Side-chain swaps in a minibinder against a Portibacter HTH LytTR-type domain-containing protein

The starting design was a 73-residue minibinder, modelled with its first helix, three strands and neighboring loops against an HTH LytTR-type domain-containing protein from Portibacter. All structures and outcomes here were computed, and none was confirmed by experiment.

Target sequence, possibly one domain of the protein: MYSFVAFCITQNQDMKIINPLIRKEGEINLMTASKAKIKLISSNKIHIIHKADILYLSADSNYCKVVLKSGKKILCSQTLKSVQEKLKSPHFFRCHQSYVFNMNYLESVCSTMSELHLIDGTIVPISRSNRAELKSLLKIWFD

Starting binder: SPKEKSEEELREPLKEIRPLLKPDGEVHVEMSEEDYERFIELAEEEGYVAMAYPLKDSGGKRYDVAVAPKLKQ

Predicted structure:
């Protein structure tokens, strides 16, 4: 266990890192274990996955489909809203009533702002009501 | 003494964290309700995207602020 980062934050005494730092092969990896993973519940299994592996979420009737960048798909008994609330991460944006996508895997957005393309070729619709907010987020994330 | 943190006290951790974050990584920092809005503003100046979530066990007095490096750099 180490971190001069954790030391700096604890010296403030009123600010603290919620997710612990992970050391990897003599280097510090700030991808922390407690906030880096999410628990997803399917019909007879509990999945523990890294948030960074999530490409997008979609609503599927009463279920939430979680699609990983590996191509693996997890059909959760939780709603899209419930899974979205668990993510608590600036990387995920709800661009449509039925979709949440991971900004890390955005490839392009069409000029009309009606759809976006992820790095695996998936096309995700952007609802009219979310276009202005997404446009603002693209400026923040990429400029 | 119980006072608002200075700009330097808020900005310095952000500068120290920046080189340690992977591009798809994030750090969660708990802080007071008096500090989190300024922290978000400073984080954006330091090249982060930041979002705050109230910690429900705190009666609204503490916030979980997630910071992630902007993707362009």

Binder helix 1 lay against target F4, V5, M15 and L30, while binder H28 and E30 in strand 1 paired backbones with target I18 and K16. Binder E26 and Y53 met the target loop around S89, and binder L71 rested by target W141. Below, residues belong to the binder unless marked as the target's.

1. L20F, in helix 1, likely favored complex formation. Leucine had rested on target F4 and L30, whereas the larger phenylalanine found no steady partner, so the contacts did not explain the gain. This mutant became the baseline.

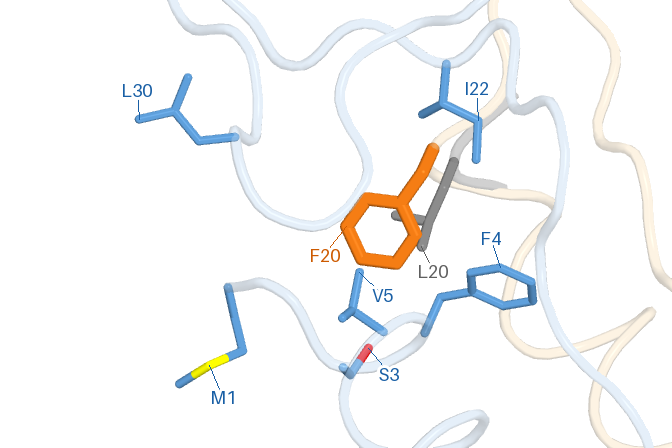
L20F near target F4, V5 and L30, with the old side chain gray, the new one orange and target residues blue. Here and below, any dashes link polar atoms that lie close in one sampled model; the discussion ignores those that don't recur across predictions.

2. The mutant combining P13L and L71F was predicted to be better able to bind the target. In helix 1, proline had only grazed target F4 and M15, while leucine settled against target F4. Near the C-terminus, F71 kept leucine's contacts with target M103, N104, W141 and F142, including the backbone hydrogen bond to W141. The pose shifted, and E26 gained a salt bridge to target K51. A more regular helix or a better-filled aromatic patch could have helped, but neither swap was tested alone. Both were carried forward.

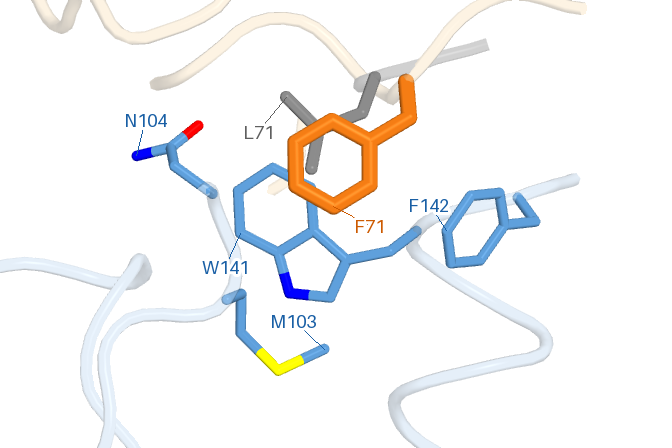
L71F among target M103, N104, W141 and F142.

3. V27Q, in strand 1, was expected to lower affinity sharply. Valine had leaned on target M15, and with glutamine the binder could not be placed reliably. A small, branched, nonpolar residue probably suited this strand and its surroundings better than a long polar one. The baseline stood.

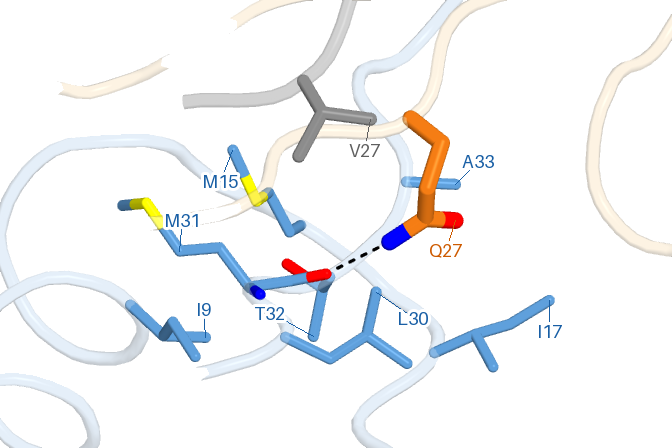
V27Q with target M15, I17, L30 and T32.

4. For the loop swap D24E, predicted binding was about level with the baseline. Aspartate had touched target N104, and the longer glutamate reached target A52 as well. The pose moved, adding a backbone hydrogen bond between P23 and target H91. The extra contacts brought no clear benefit, and D24 stayed.

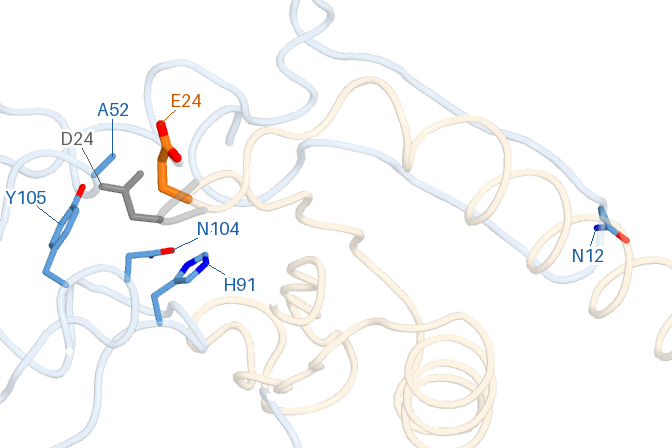
D24E beside target A52, H91 and N104.

5. With F71V applied, modelled binding fell steeply. Valine still met target W141 and F142 but lost target M103, N104 and the backbone bond to W141. As the binder shifted, D24 and G25 gained contacts, while E26 lost its hydrogen bond to target H91, and A68 and K70 left target W141 and I140. Valine was probably too short to span this patch, and F71 was retained.

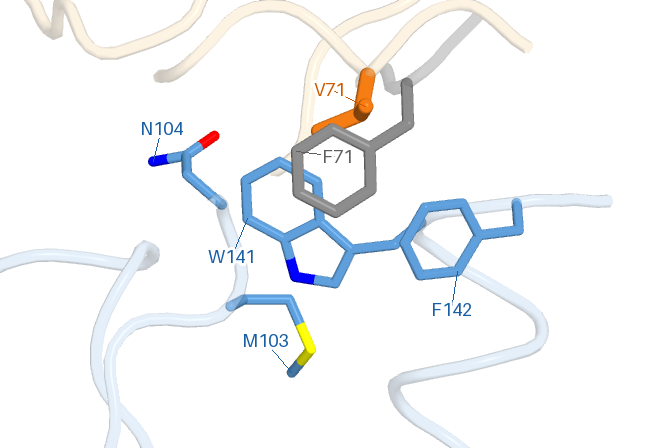
F71V with target M103, N104, W141 and F142.

6. F71P likely disfavored complex formation strongly. No dependable arrangement of the complex emerged. Proline lacks both the broad ring that had covered the patch around target W141 and a backbone NH to donate a hydrogen bond, and either absence could have mattered. The swap was dropped.

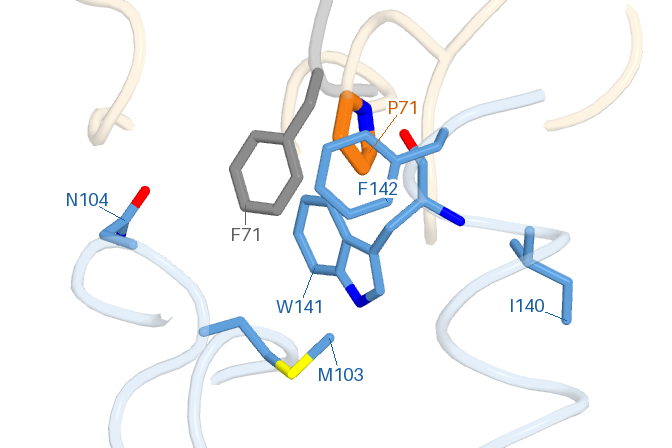
F71P laid onto the earlier design's pose, near target M103, W141 and F142.

7. The Y53E mutant was predicted to be far less able to bind. In strand 2, tyrosine had lain against target K88 and hydrogen-bonded to the backbone of target S89, whereas the mutant's placement was uncertain. Glutamate might seem a natural partner for lysine, but it offers neither a flat ring nor a hydroxyl donor, which may explain the loss. Y53 remained.

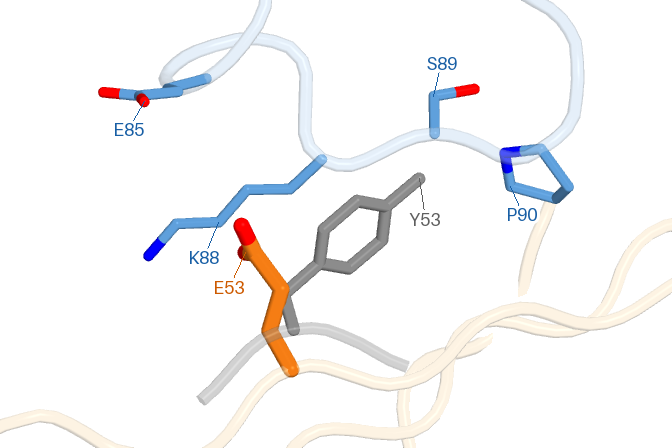
Y53E beside target K88, S89 and P90.

8. E26D, in the loop before strand 1, was expected to lower affinity. Glutamate had formed a salt bridge with target K51 and hydrogen bonds with target S89 and H91. Aspartate instead bonded to target S34 and rested on target S89 and P90. In the shifted pose helix 1 gained contacts, but H28 and D64 lost target K35. Since the charge was unchanged, the shorter reach was the likely cause. The baseline held.

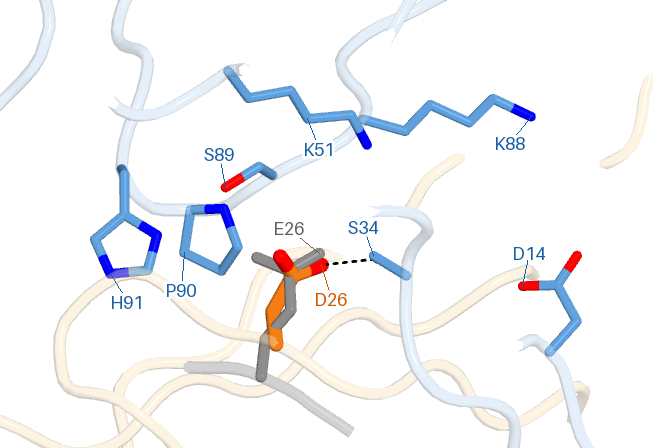
E26D with target S34, K51, S89 and H91.

9. For E26M with K70A, the computed result was a loss of binding relative to the baseline. Methionine gave up glutamate's polar links, lying against target S34 and S89 with a backbone bond to S34. Alanine touched target W141, where lysine had met target I140 and paired with target D143. The pose again shifted, adding helix 1 contacts and losing those to target K35. Either missing salt bridge could have contributed, and neither swap was kept.

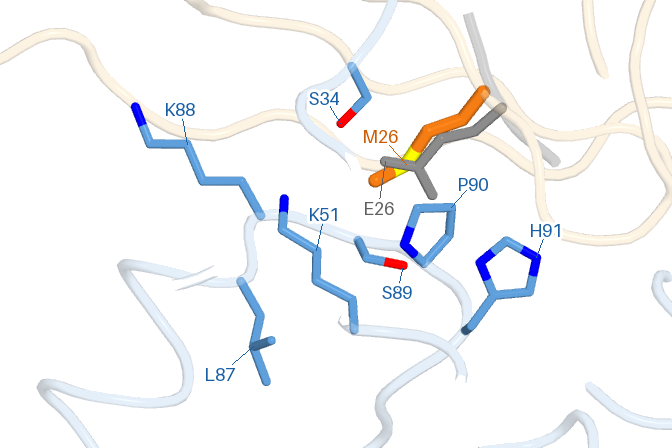
E26M near target S34, K51 and S89.

10. With E16Y applied to helix 1, predicted binding stayed roughly flat. Glutamate had no lasting target contact, and tyrosine only brushed target Y2 in an altered pose. The position seemed too peripheral for a ring to help, and E16 stayed.

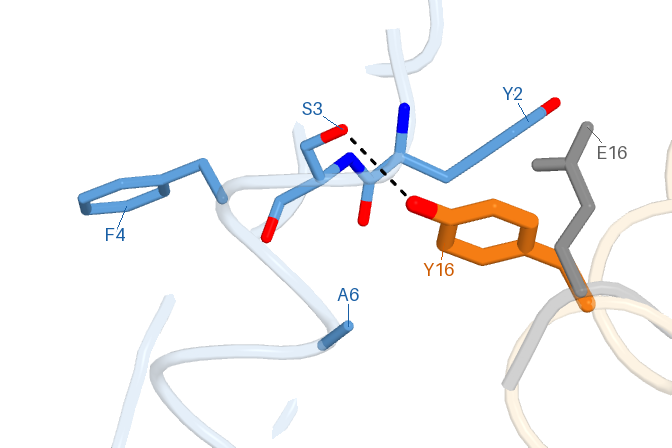
E16Y near target Y2, F4 and A6.

11. E9W, also in helix 1, likely favored complex formation. Glutamate had scarcely reached target M1 and Y2, whereas tryptophan nestled against target M1, I17, N19 and I28. The pose adjusted, bringing K5 onto target L21, I17 onto target I9, and S6 into a hydrogen bond with target N19. The broad indole probably covered a largely nonpolar surface that a carboxylate could not use. This mutant became the baseline.

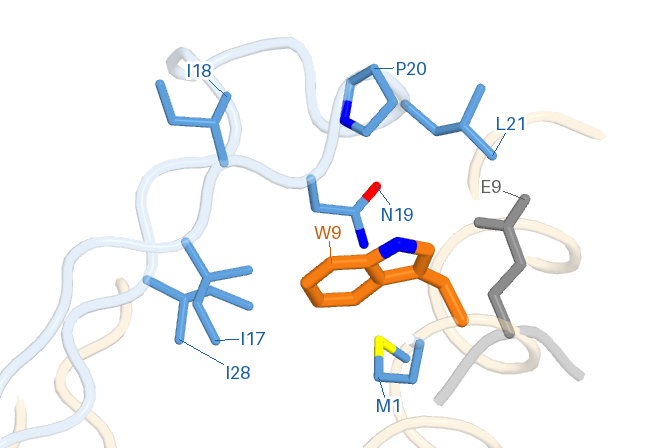
E9W among target M1, I17, N19 and I28.

12. The mutant pairing E16L with V27Q was predicted to be much less able to bind. Leucine met target F4, where glutamate had skimmed target M1 and A6. Glutamine replaced valine's faint contact with target L30 and T32 with a hydrogen bond to target N19. The binder moved, separating V29 from target I28 and K70 from target D143. Its earlier result made V27Q the likelier cause, though this pair alone could not establish that. Both swaps were discarded.

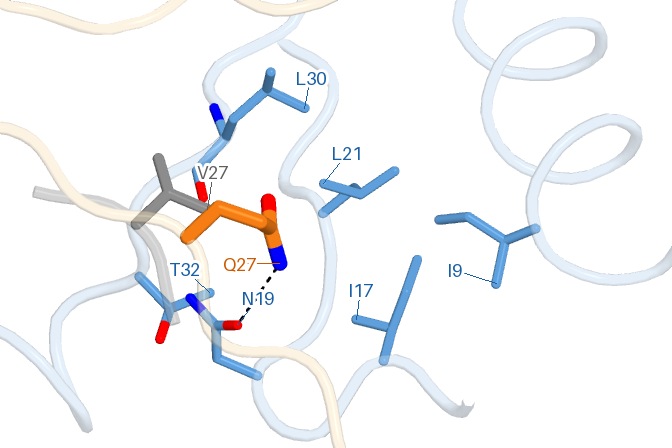
V27Q with target N19, L30 and T32.

13. V27Q together with A66V was expected to lower affinity. Glutamine now hydrogen-bonded to target T32, and position 66 in strand 3 touched target P90 before and after. F20 gained target I9, but V29 again lost target I28. The setback was milder than in the other V27Q mutants, although differing backgrounds left the role of A66V unclear. The baseline was unchanged.

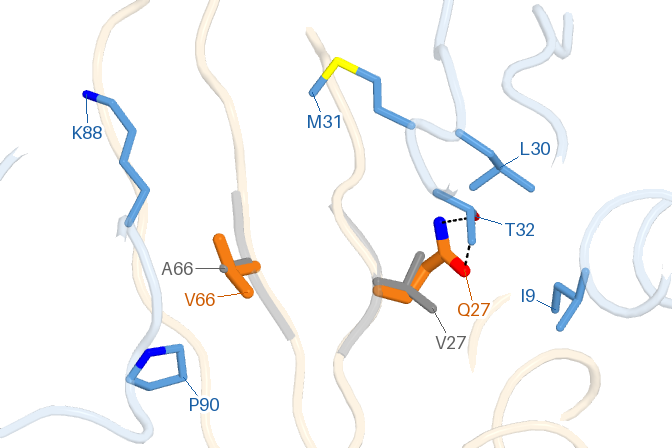
V27Q and A66V with target L30, T32 and P90.

14. For R62K with Q73M, modelled binding was near parity with the baseline. In strand 3, lysine lost arginine's hydrogen bond to the backbone of target E27. At the C-terminus, methionine stayed against target F142 without glutamine's bonds to the backbone of target F142 and D143. W9 also left target M1, and V29 left target I28. These contacts appeared dispensable in this combination, but neither swap was adopted.

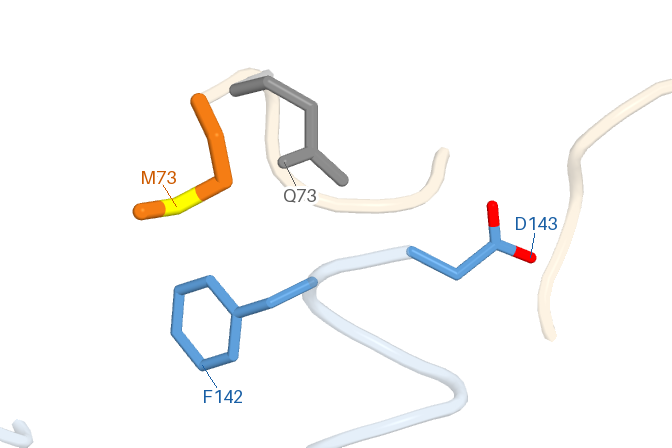
Q73M beside target F142 and D143.

15. With E26L applied, predicted binding dropped a long way. Leucine lay against target S34, S89 and P90 with a backbone bond to S34, but could not replace the polar links to target K51, S89 and H91. R62, A66 and K70 also lost their links to target E27, P90 and D143, respectively. Nonpolar bulk seemed a poor substitute for the carboxylate, and E26 was retained.

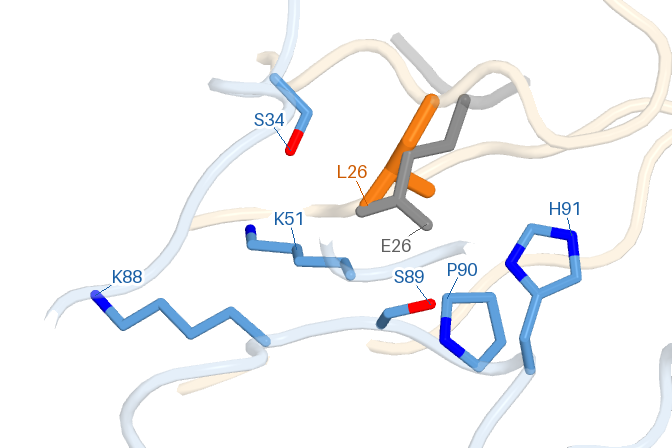
E26L with target S34, K51, S89 and P90.

16. E16L alone likely left complex formation about unaffected. Leucine turned glutamate's glancing contacts into packing against target M1, Y2 and V5, without evident benefit, and was not kept. Its neutrality strengthened the case that V27Q drove the loss in mutant 12.

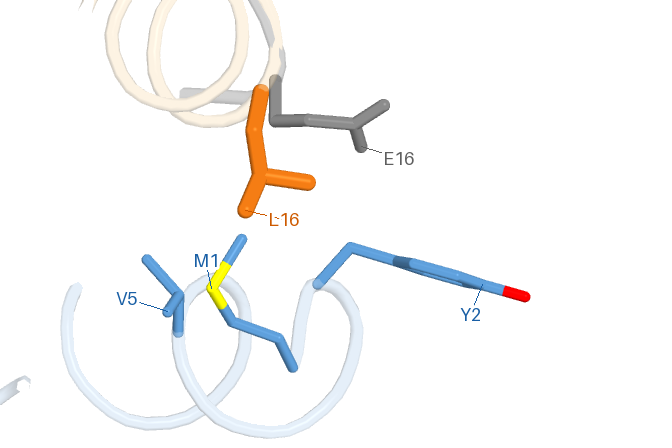
E16L beside target M1, Y2 and V5.

17. The E26R mutant was predicted to be far less able to bind. It yielded no trustworthy binding geometry. Reversing the charge would remove the salt bridge and could put a bulky positive group near target K51, a plausible source of repulsion. The baseline stood.

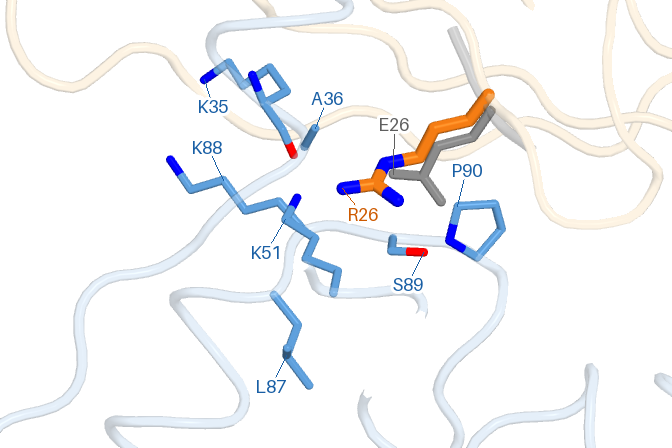
E26R laid onto the earlier design's pose, near target K35, K51 and K88.

The best design overall was mutant 11, carrying E9W, P13L, L20F and L71F. It was predicted to bind far better than the start, with a confidently modelled interface. Its H28 and E30 now paired backbones with target M31 and N29, a different stretch from the one they first met, and F20 rested on target A6 and T10.

Final binder: SPKEKSEEWLRELLKEIRPFLKPDGEVHVEMSEEDYERFIELAEEEGYVAMAYPLKDSGGKRYDVAVAPKFKQ

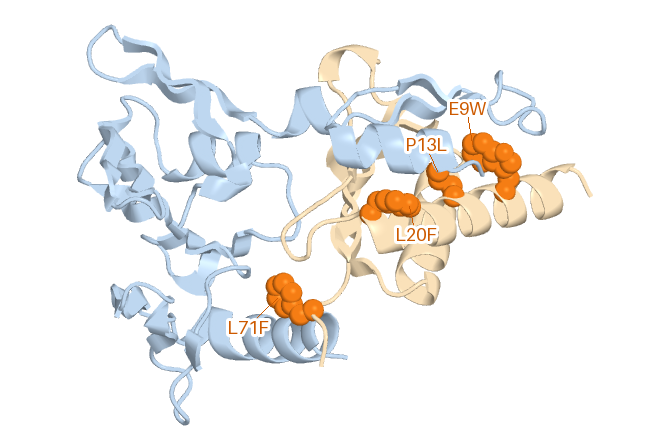
The whole final complex, with the target pale blue, the binder pale orange and side chains that differ from the start as orange spheres.

Against this target, the predictions favored a large nonpolar face on helix 1, with tryptophan at 9 and phenylalanine at 20, plus leucine at 13, which was only tested alongside L71F. They favored a bulky hydrophobic residue at 71 for the patch around target W141, tyrosine at 53 beside target K88 and S89, and valine at 27. At 26 they preferred glutamate to every alternative tried, apparently for both its charge and its reach toward target K51, S89 and H91. They disfavored valine or proline at 71, glutamate at 53 and glutamine at 27, and gave no clear reward for extra contacts at 16 or 24.